The target is a DUF4258 domain-containing protein from an uncultured archaeon, and the sequence used here may be just one domain of it. The binder is a nanobody of 119 residues. All the structures and outcomes that follow are computed predictions, not laboratory measurements.

Target sequence: MKIIFTNHAKVKFKILERHGFKITEDHIKETVENPASKTHGRKDRLIMQRPFDDTHMLRVICEVESNDNVKVIMFYPARRDRYEN

Starting nanobody: EVQLVESGGGLVQPGGSLRLSCAASGRTFNILMMGWFRQAPGQEREFVALIMLQLGITDYSDSAKGRFTISRDNAKNTVYLQMNSLKPEDTGVYFCAAQTEYSDSWDYWGQGTQVTVSS

In silico complex, binder last:
Amino acid sequence: MKIIFTNHAKVKFKILERHGFKITEDHIKETVENPASKTHGRKDRLIMQRPFDDTHMLRVICEVESNDNVKVIMFYPARRDRYEN
Amino acid sequence: EVQLVESGGGLVQPGGSLRLSCAASGRTFNILMMGWFRQAPGQEREFVALIMLQLGITDYSDSAKGRFTISRDNAKNTVYLQMNSLKPEDTGVYFCAAQTEYSDSWDYWGQGTQVTVSS
Repeated sequence: MKIIFTNHAKVKFKILERHGFKITEDHIKETVENPASKTHGRKDRLIMQRPFDDTHMLRVICEVESNDNVKVIMFYPARRDRYEN
Repeated sequence: EVQLVESGGGLVQPGGSLRLSCAASGRTFNILMMGWFRQAPGQEREFVALIMLQLGITDYSDSAKGRFTISRDNAKNTVYLQMNSLKPEDTGVYFCAAQTEYSDSWDYWGQGTQVTVSS
């Protein structure tokens, strides 16, 4: 499984790091490969979540391509109380 | 879908201030990020400011830092751009944009509001 990031997604890593969220590509990979929650979203997107810290989930929205590649559409740290119920 | 409506543009003298508003309607729960872009005649649209709605994280272009502030009304799906110390080079059409969790880029745009900074 190969994980693909868009340029827009890569810019978010830098913005989040400047604000104290050190989210790495390994965090994304673990969330995609071993999610605590997996649901289907609009446009056949997969929505995968995994705890990131005490107050946040890492939420990853992705698309599985026909060649088994996983394209990361969007990711962000989400507050647990917005998505855990 | 999502609809964005900008307001607050106008004519102002150099050194003046304006506050732009962008009201979002429709399926707004899935909006993760909103921002402002501007376009002067004959130029490409350029980034001005963004806000990541859940975290309140903001980011600015170099030309906006220190003069412009993006903010959100938590009770409404409205973002604002407070523009202070305006310069003639800030003249242009200002567009509101939104990114939903289903897009890898800015997927909704308003029609724009004109800001003119002139003596």

Residues are numbered sequentially along each chain, with no antibody numbering scheme. The site on the target spans a helical face, carrying His8, Lys12, Ile15, Leu16, Arg18 and His19, and a set of strands, carrying Arg42, Arg45, Ile47, Ile61, Lys71, Ile73, Met74, Tyr76 and Pro77. Thr6 and Phe21 lie in nearby loops. The nanobody meets this surface mainly through its three binding loops, CDR1, CDR2 and CDR3. Each trial mutates the best design so far and is compared with it.

Does L55F+Y102L turn the starting nanobody into a better or a worse binder? A worse one, by prediction. Before the change, the binder's Leu55 in CDR2 rests against the target's Phe21 and Pro77, while Tyr102 in CDR3 lies on the target's Gly41 and Arg42. Afterwards, no reliable bound arrangement emerges. One position gains an aromatic ring as the other loses one, and either could spoil the fit. Neither can be blamed alone, and the starting design stays.

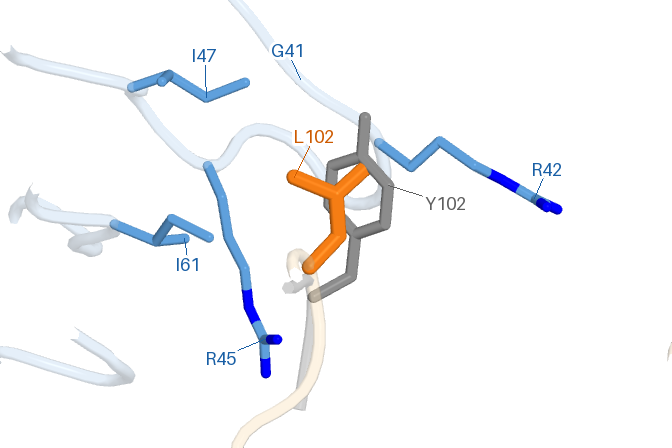
Y102L near the target's Gly41, Arg42 and Arg45, with the old side chain in gray, the new one in orange and the target's residues in blue. Here and below, any dashes link polar atoms that lie close in one sampled model; the discussion ignores those that don't recur across predictions.

What does L32F do to the interaction with the target? It is predicted to tighten it greatly. Leu32 in CDR1 touches the target's Met74 and Tyr76, and phenylalanine keeps both while also reaching Lys12. Elsewhere, the binder's Arg27 settles against Arg42, and Tyr102 gains a backbone hydrogen bond to Arg45. The larger, flat ring probably fills the space between helix and strand more completely. L32F is carried forward.

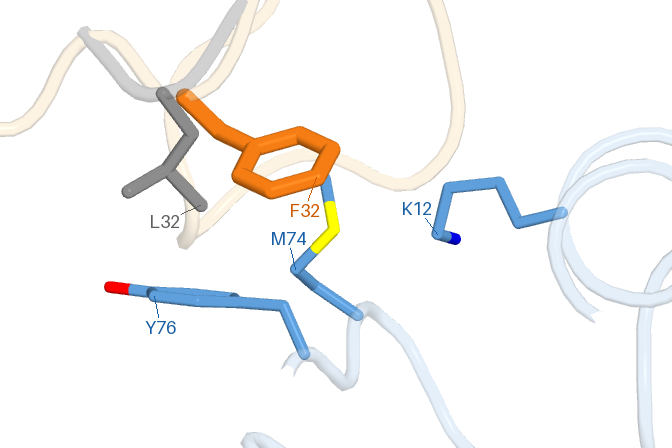
L32F beside the target's Lys12, Met74 and Tyr76.

Should you prioritize D104N when choosing which binders to make? No, predicted binding falls sharply. Asp104 in CDR3 forms a salt bridge with the target's Lys71 and sits against Ile73. Asparagine has nearly the same shape but no charge, and with it the complex can no longer be modelled with confidence. So small a change in shape suggests that the negative charge is what matters. Asp104 stays.

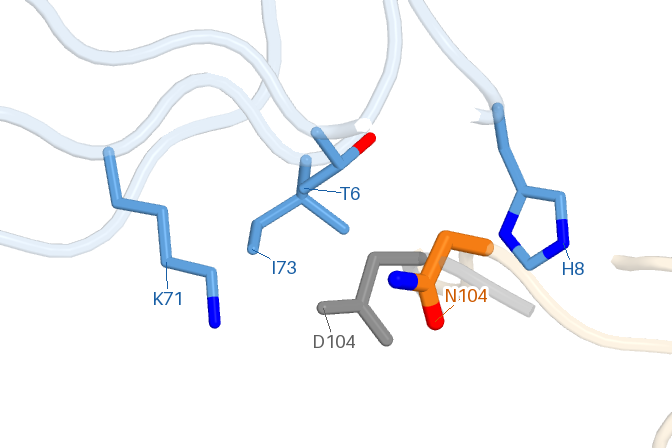
D104N with the target's Thr6, Lys71 and Ile73.

Suppose R27L were present: would the nanobody become a poorer binder? No, it is predicted to be about as good as before. Arg27 in CDR1 leans on the target's Arg42, putting like charges close together. Leucine removes that repulsion but hardly reaches Arg42, so the relief and the lost contact may cancel. The mutation is not adopted.

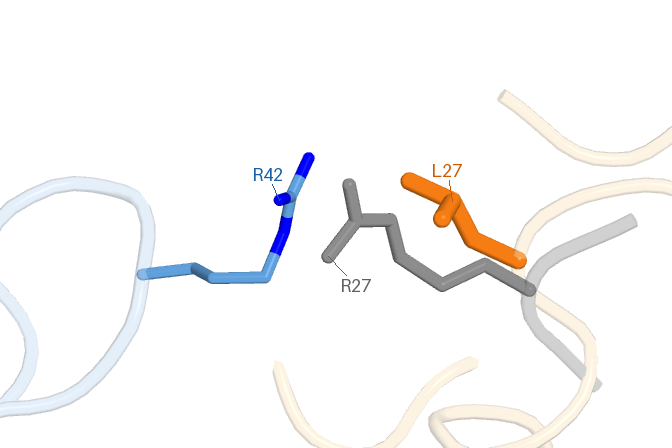
R27L next to the target's Arg42.

Would you expect Y102W+S105T to make a better or a worse binder? A better one, according to the prediction. Tyr102 lies against the target's Arg42 and Arg45. Tryptophan keeps these contacts and the backbone hydrogen bond to Arg45, and extends to Gly41, Ile47 and Ile61. Its broad ring suits a surface made of arginine stems and hydrophobic side chains. Further along CDR3, residue 105 only grazes the target's His8, whether serine or threonine. The contacts point toward tryptophan, but the pair cannot be separated here, and both mutations are carried forward.

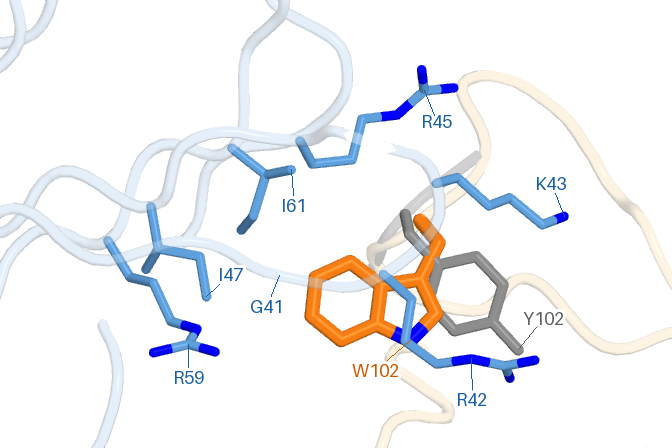
Y102W among the target's Gly41, Arg42, Arg45, Ile47 and Ile61.

How does I57P affect the interaction? It loosens it greatly in the prediction. Ile57 in CDR2 nestles against the target's His19 and Phe21, and with proline there is no dependable docked structure. Proline offers less reach, restricts the backbone and lacks an amide hydrogen. It may therefore distort a stretch where the binder's next residue, Thr58, makes a backbone hydrogen bond to His19. Ile57 stays.

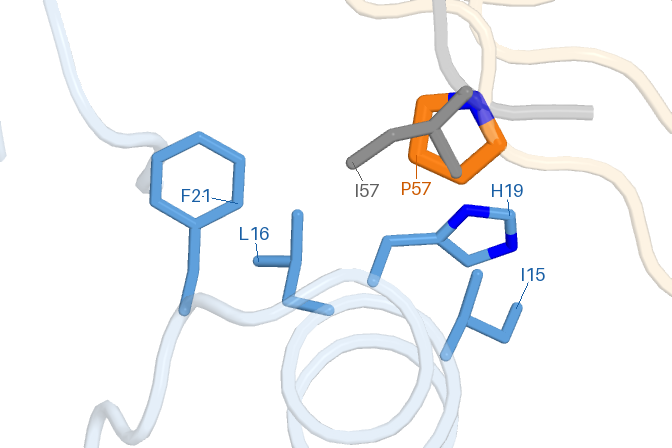
I57P near the target's Leu16, His19 and Phe21.

Does F29L+M52S deserve priority among the binders to make? No, the modelled binding drops steeply. Phe29 in CDR1 contacts the target's Arg82 and Tyr83, with a backbone hydrogen bond to Arg82. Met52 in CDR2 spreads over Lys12, Ile15 and Leu16 on the target's helix. With both replaced, the nanobody has no convincing placement. A small, polar serine would plausibly leave that greasy helical patch uncovered, but the shrinking of residue 29 may contribute too. Neither mutation is kept.

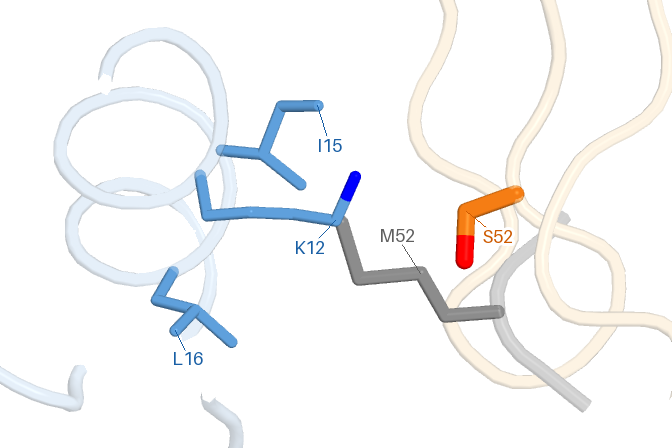
M52S facing the target's Lys12, Ile15 and Leu16.

If E101Q were present, would this be a poorer binder? Yes, it is predicted to be poorer. Glu101 in CDR3 forms a salt bridge with the target's Arg59, touches Ile61 and Met74, and hydrogen-bonds to Tyr76. Neutral glutamine keeps the Ile61 contact and the hydrogen bond but loses the rest. The binder's Arg27 also leaves Arg42, and Phe29 leaves Arg82. Glutamine seems to give up interactions while offering nothing in exchange, and it is set aside.

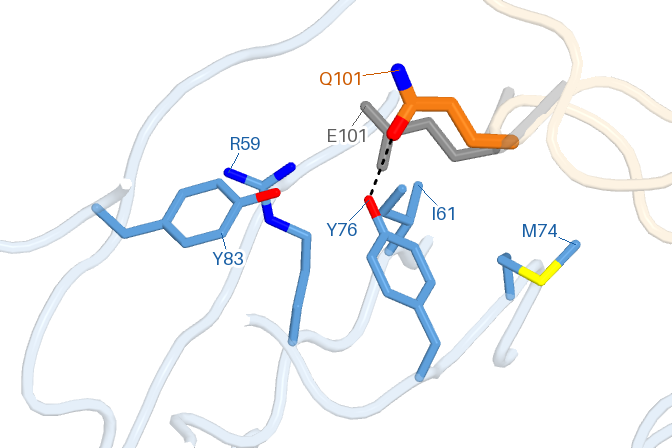
E101Q with the target's Arg59, Ile61, Met74 and Tyr76.

Is the nanobody a better or a worse binder with N30D? The prediction is a better one. Asn30 in CDR1 has no lasting contact with the target, whereas aspartate forms a salt bridge with Arg42. A negative charge is a natural partner for that arginine, and it may also ease the repulsion from the binder's own Arg27. N30D joins the best design so far.

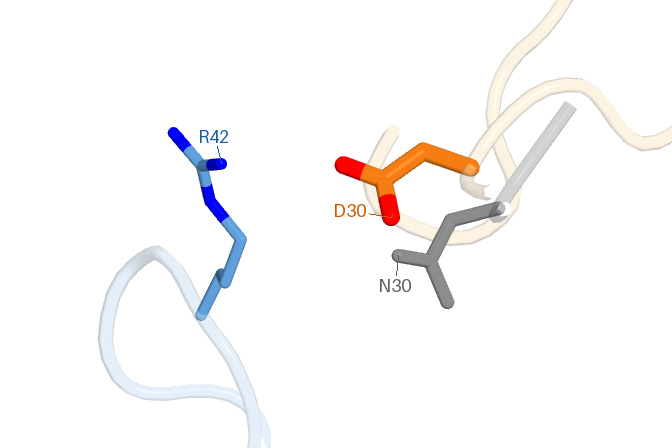
N30D beside the target's Arg42.

What happens to the interaction with W102K? It is predicted to loosen severely. Trp102 covers the target's Gly41, Arg42, Arg45, Ile47 and Ile61, and with lysine in its place no trustworthy complex forms in the model. A slender, flexible chain cannot cover the same area, and its positive tip would sit among arginines. Both lost packing and repulsion are likely causes. Trp102 stays.

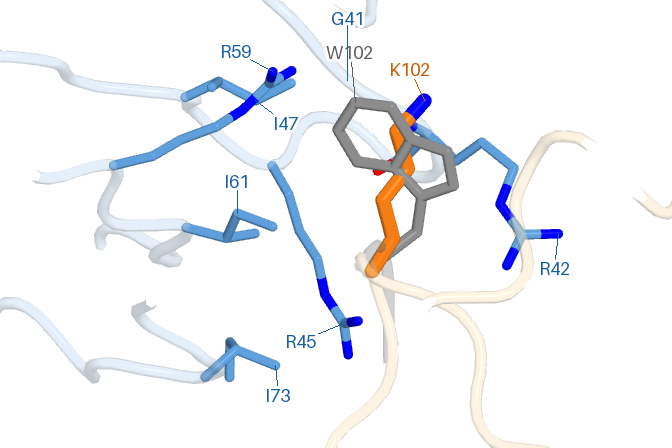
W102K among the target's Arg42, Arg45, Ile47 and Ile61.

Should L55Y move up your list of binders to make? No, binding is expected to fall. In the best design so far, Leu55 touches only the target's Pro77. Tyrosine keeps that contact, reaches Phe21 and adds a hydrogen bond to the backbone of Pro77. These extra contacts do not explain the decline, and they show that a longer list of contacts need not mean a better design. Leu55 stays.

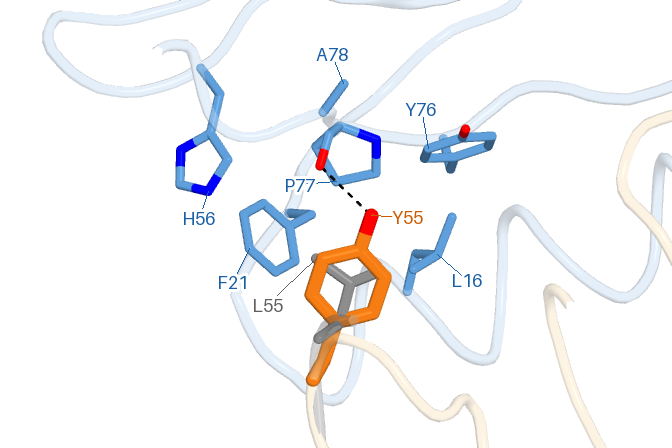
L55Y near the target's Phe21 and Pro77.

Suppose the design carried I57L: would it bind the target more poorly? Yes, the prediction is for poorer binding. Leucine meets the target's His19 and Phe21 just as isoleucine does, so the contacts give no reason for the difference. Isoleucine branches closer to the backbone, which may favor the local shape of CDR2, an idea that also fits the result with proline. Ile57 is retained.

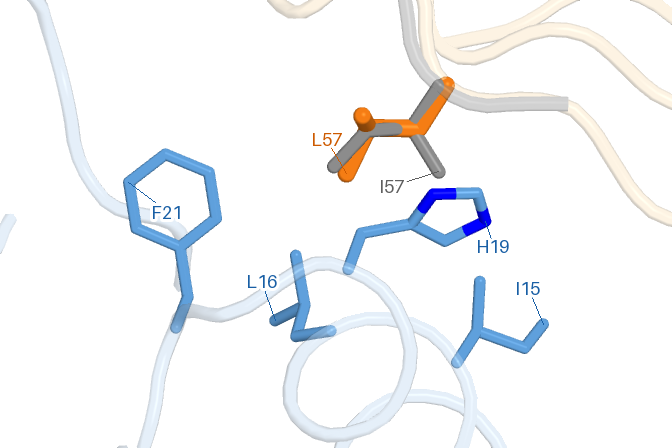
I57L against the target's His19 and Phe21.

Do you think E101Y yields a better or a worse binder? A better one, as modelled. Tyrosine packs against the target's Tyr76, giving up glutamate's hydrogen bond to that residue, its salt bridge with Arg59 and its contact with Ile61. The binder's Phe29 also loses its hold on Arg82 and Tyr83. Ring-to-ring packing may compensate in a way glutamine could not, though the contacts alone do not account for the gain. The negative charge at this position appears replaceable, and E101Y is carried forward.

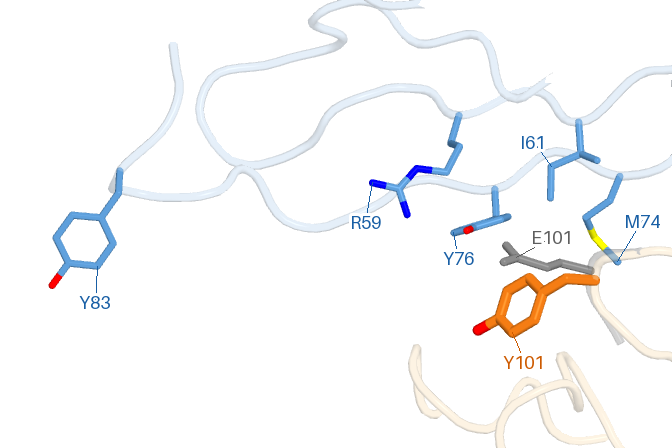
E101Y with the target's Arg59, Ile61 and Tyr76.

What does M33F do to the nanobody's grip on the target? It weakens it greatly, by prediction. Met33 in CDR1 only brushes the target's His8. Phenylalanine presses on Lys12, and the binder's Leu50 gains contact with Ile15, but Met52 loses Lys12 and Ile15, and Ile57 loses Phe21. The rigid ring probably crowds its neighbors and shifts CDR2 on the helix. Met33 stays.

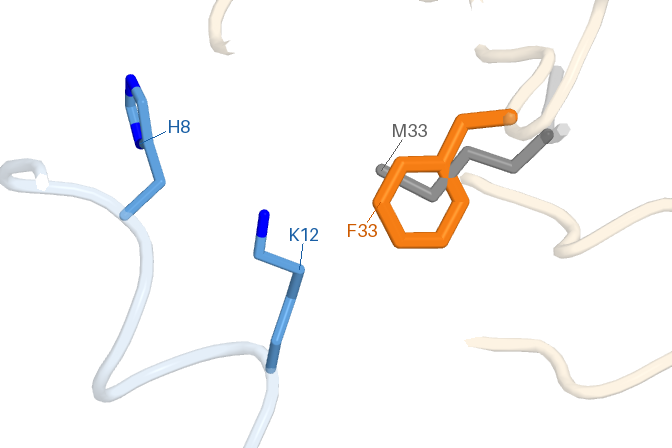
M33F near the target's His8 and Lys12.

Would you prioritize L55I+Q99L? You should not, as predicted binding falls a long way. Isoleucine at 55 touches the target's Pro77 as leucine does. Gln99 in CDR3 hydrogen-bonds to the target's His8 and packs against His8 and Met74, whereas leucine cannot make that bond and merely skims Met74. Losses spread across the interface: the binder's Met52 leaves Lys12, Thr58 loses its bond to His19, and Asp104 loses its salt bridge with Lys71. Q99L is the likelier cause, but it is not tested alone. Both mutations are dropped.

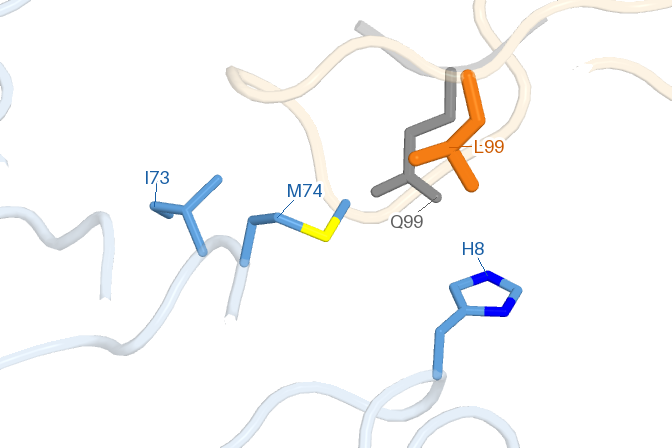
Q99L with the target's His8, Ile73 and Met74.

With D104I in place, would the nanobody be a poorer binder? Yes, a much poorer one in the prediction. Asp104 sits against the target's Thr6 and Ile73 and pairs with Lys71. Isoleucine might seem a good neighbor for Ile73, but it leaves Lys71 without a partner, and no credible bound structure results. Together with the asparagine result, this suggests that neither a polar nor a hydrophobic side chain can stand in for the charge. Asp104 stays.

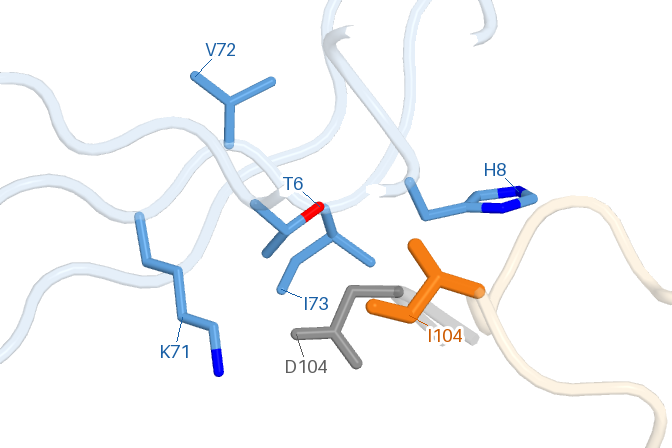
D104I beside the target's Thr6, Lys71 and Ile73.

The best design overall carries N30D+L32F+E101Y+Y102W+S105T. It is predicted to bind far better than the starting nanobody, and its interface is modelled with confidence.

Final nanobody: EVQLVESGGGLVQPGGSLRLSCAASGRTFDIFMMGWFRQAPGQEREFVALIMLQLGITDYSDSAKGRFTISRDNAKNTVYLQMNSLKPEDTGVYFCAAQTYWSDTWDYWGQGTQVTVSS

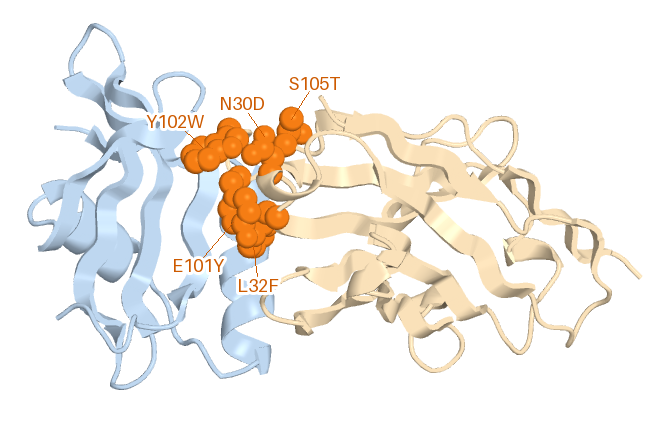
The whole final complex, with the target in pale blue, the binder in pale orange and the side chains that differ from the start as orange spheres.

For this target, the predictions favor aromatic side chains over the strands: the binder's Phe32 against Met74 and Tyr76, Tyr101 against Tyr76, and Trp102 across the patch from Gly41 and Arg42 to Ile47 and Ile61. They also favor acidic partners for the target's positive charges, with Asp104 at Lys71 and Asp30 at Arg42.

On the helical side, they favor keeping the starting residues: hydrophobic Met52 over Lys12, Ile15 and Leu16, Ile57 against His19 and Phe21, and polar Gln99 bonded to His8. The support for Met52 and Gln99 comes from paired mutations and is less certain. The binder's Asp59 also pairs with Arg18 in the final model, though no trial tests it.

The predictions argue against neutralizing residue 104, placing lysine at 102 or glutamine at 101, and swapping Ile57 for proline or even leucine. They also discourage adding rings wherever the target is in reach, since phenylalanine at 33 and tyrosine at 55 both make new contacts and still lower the expected binding.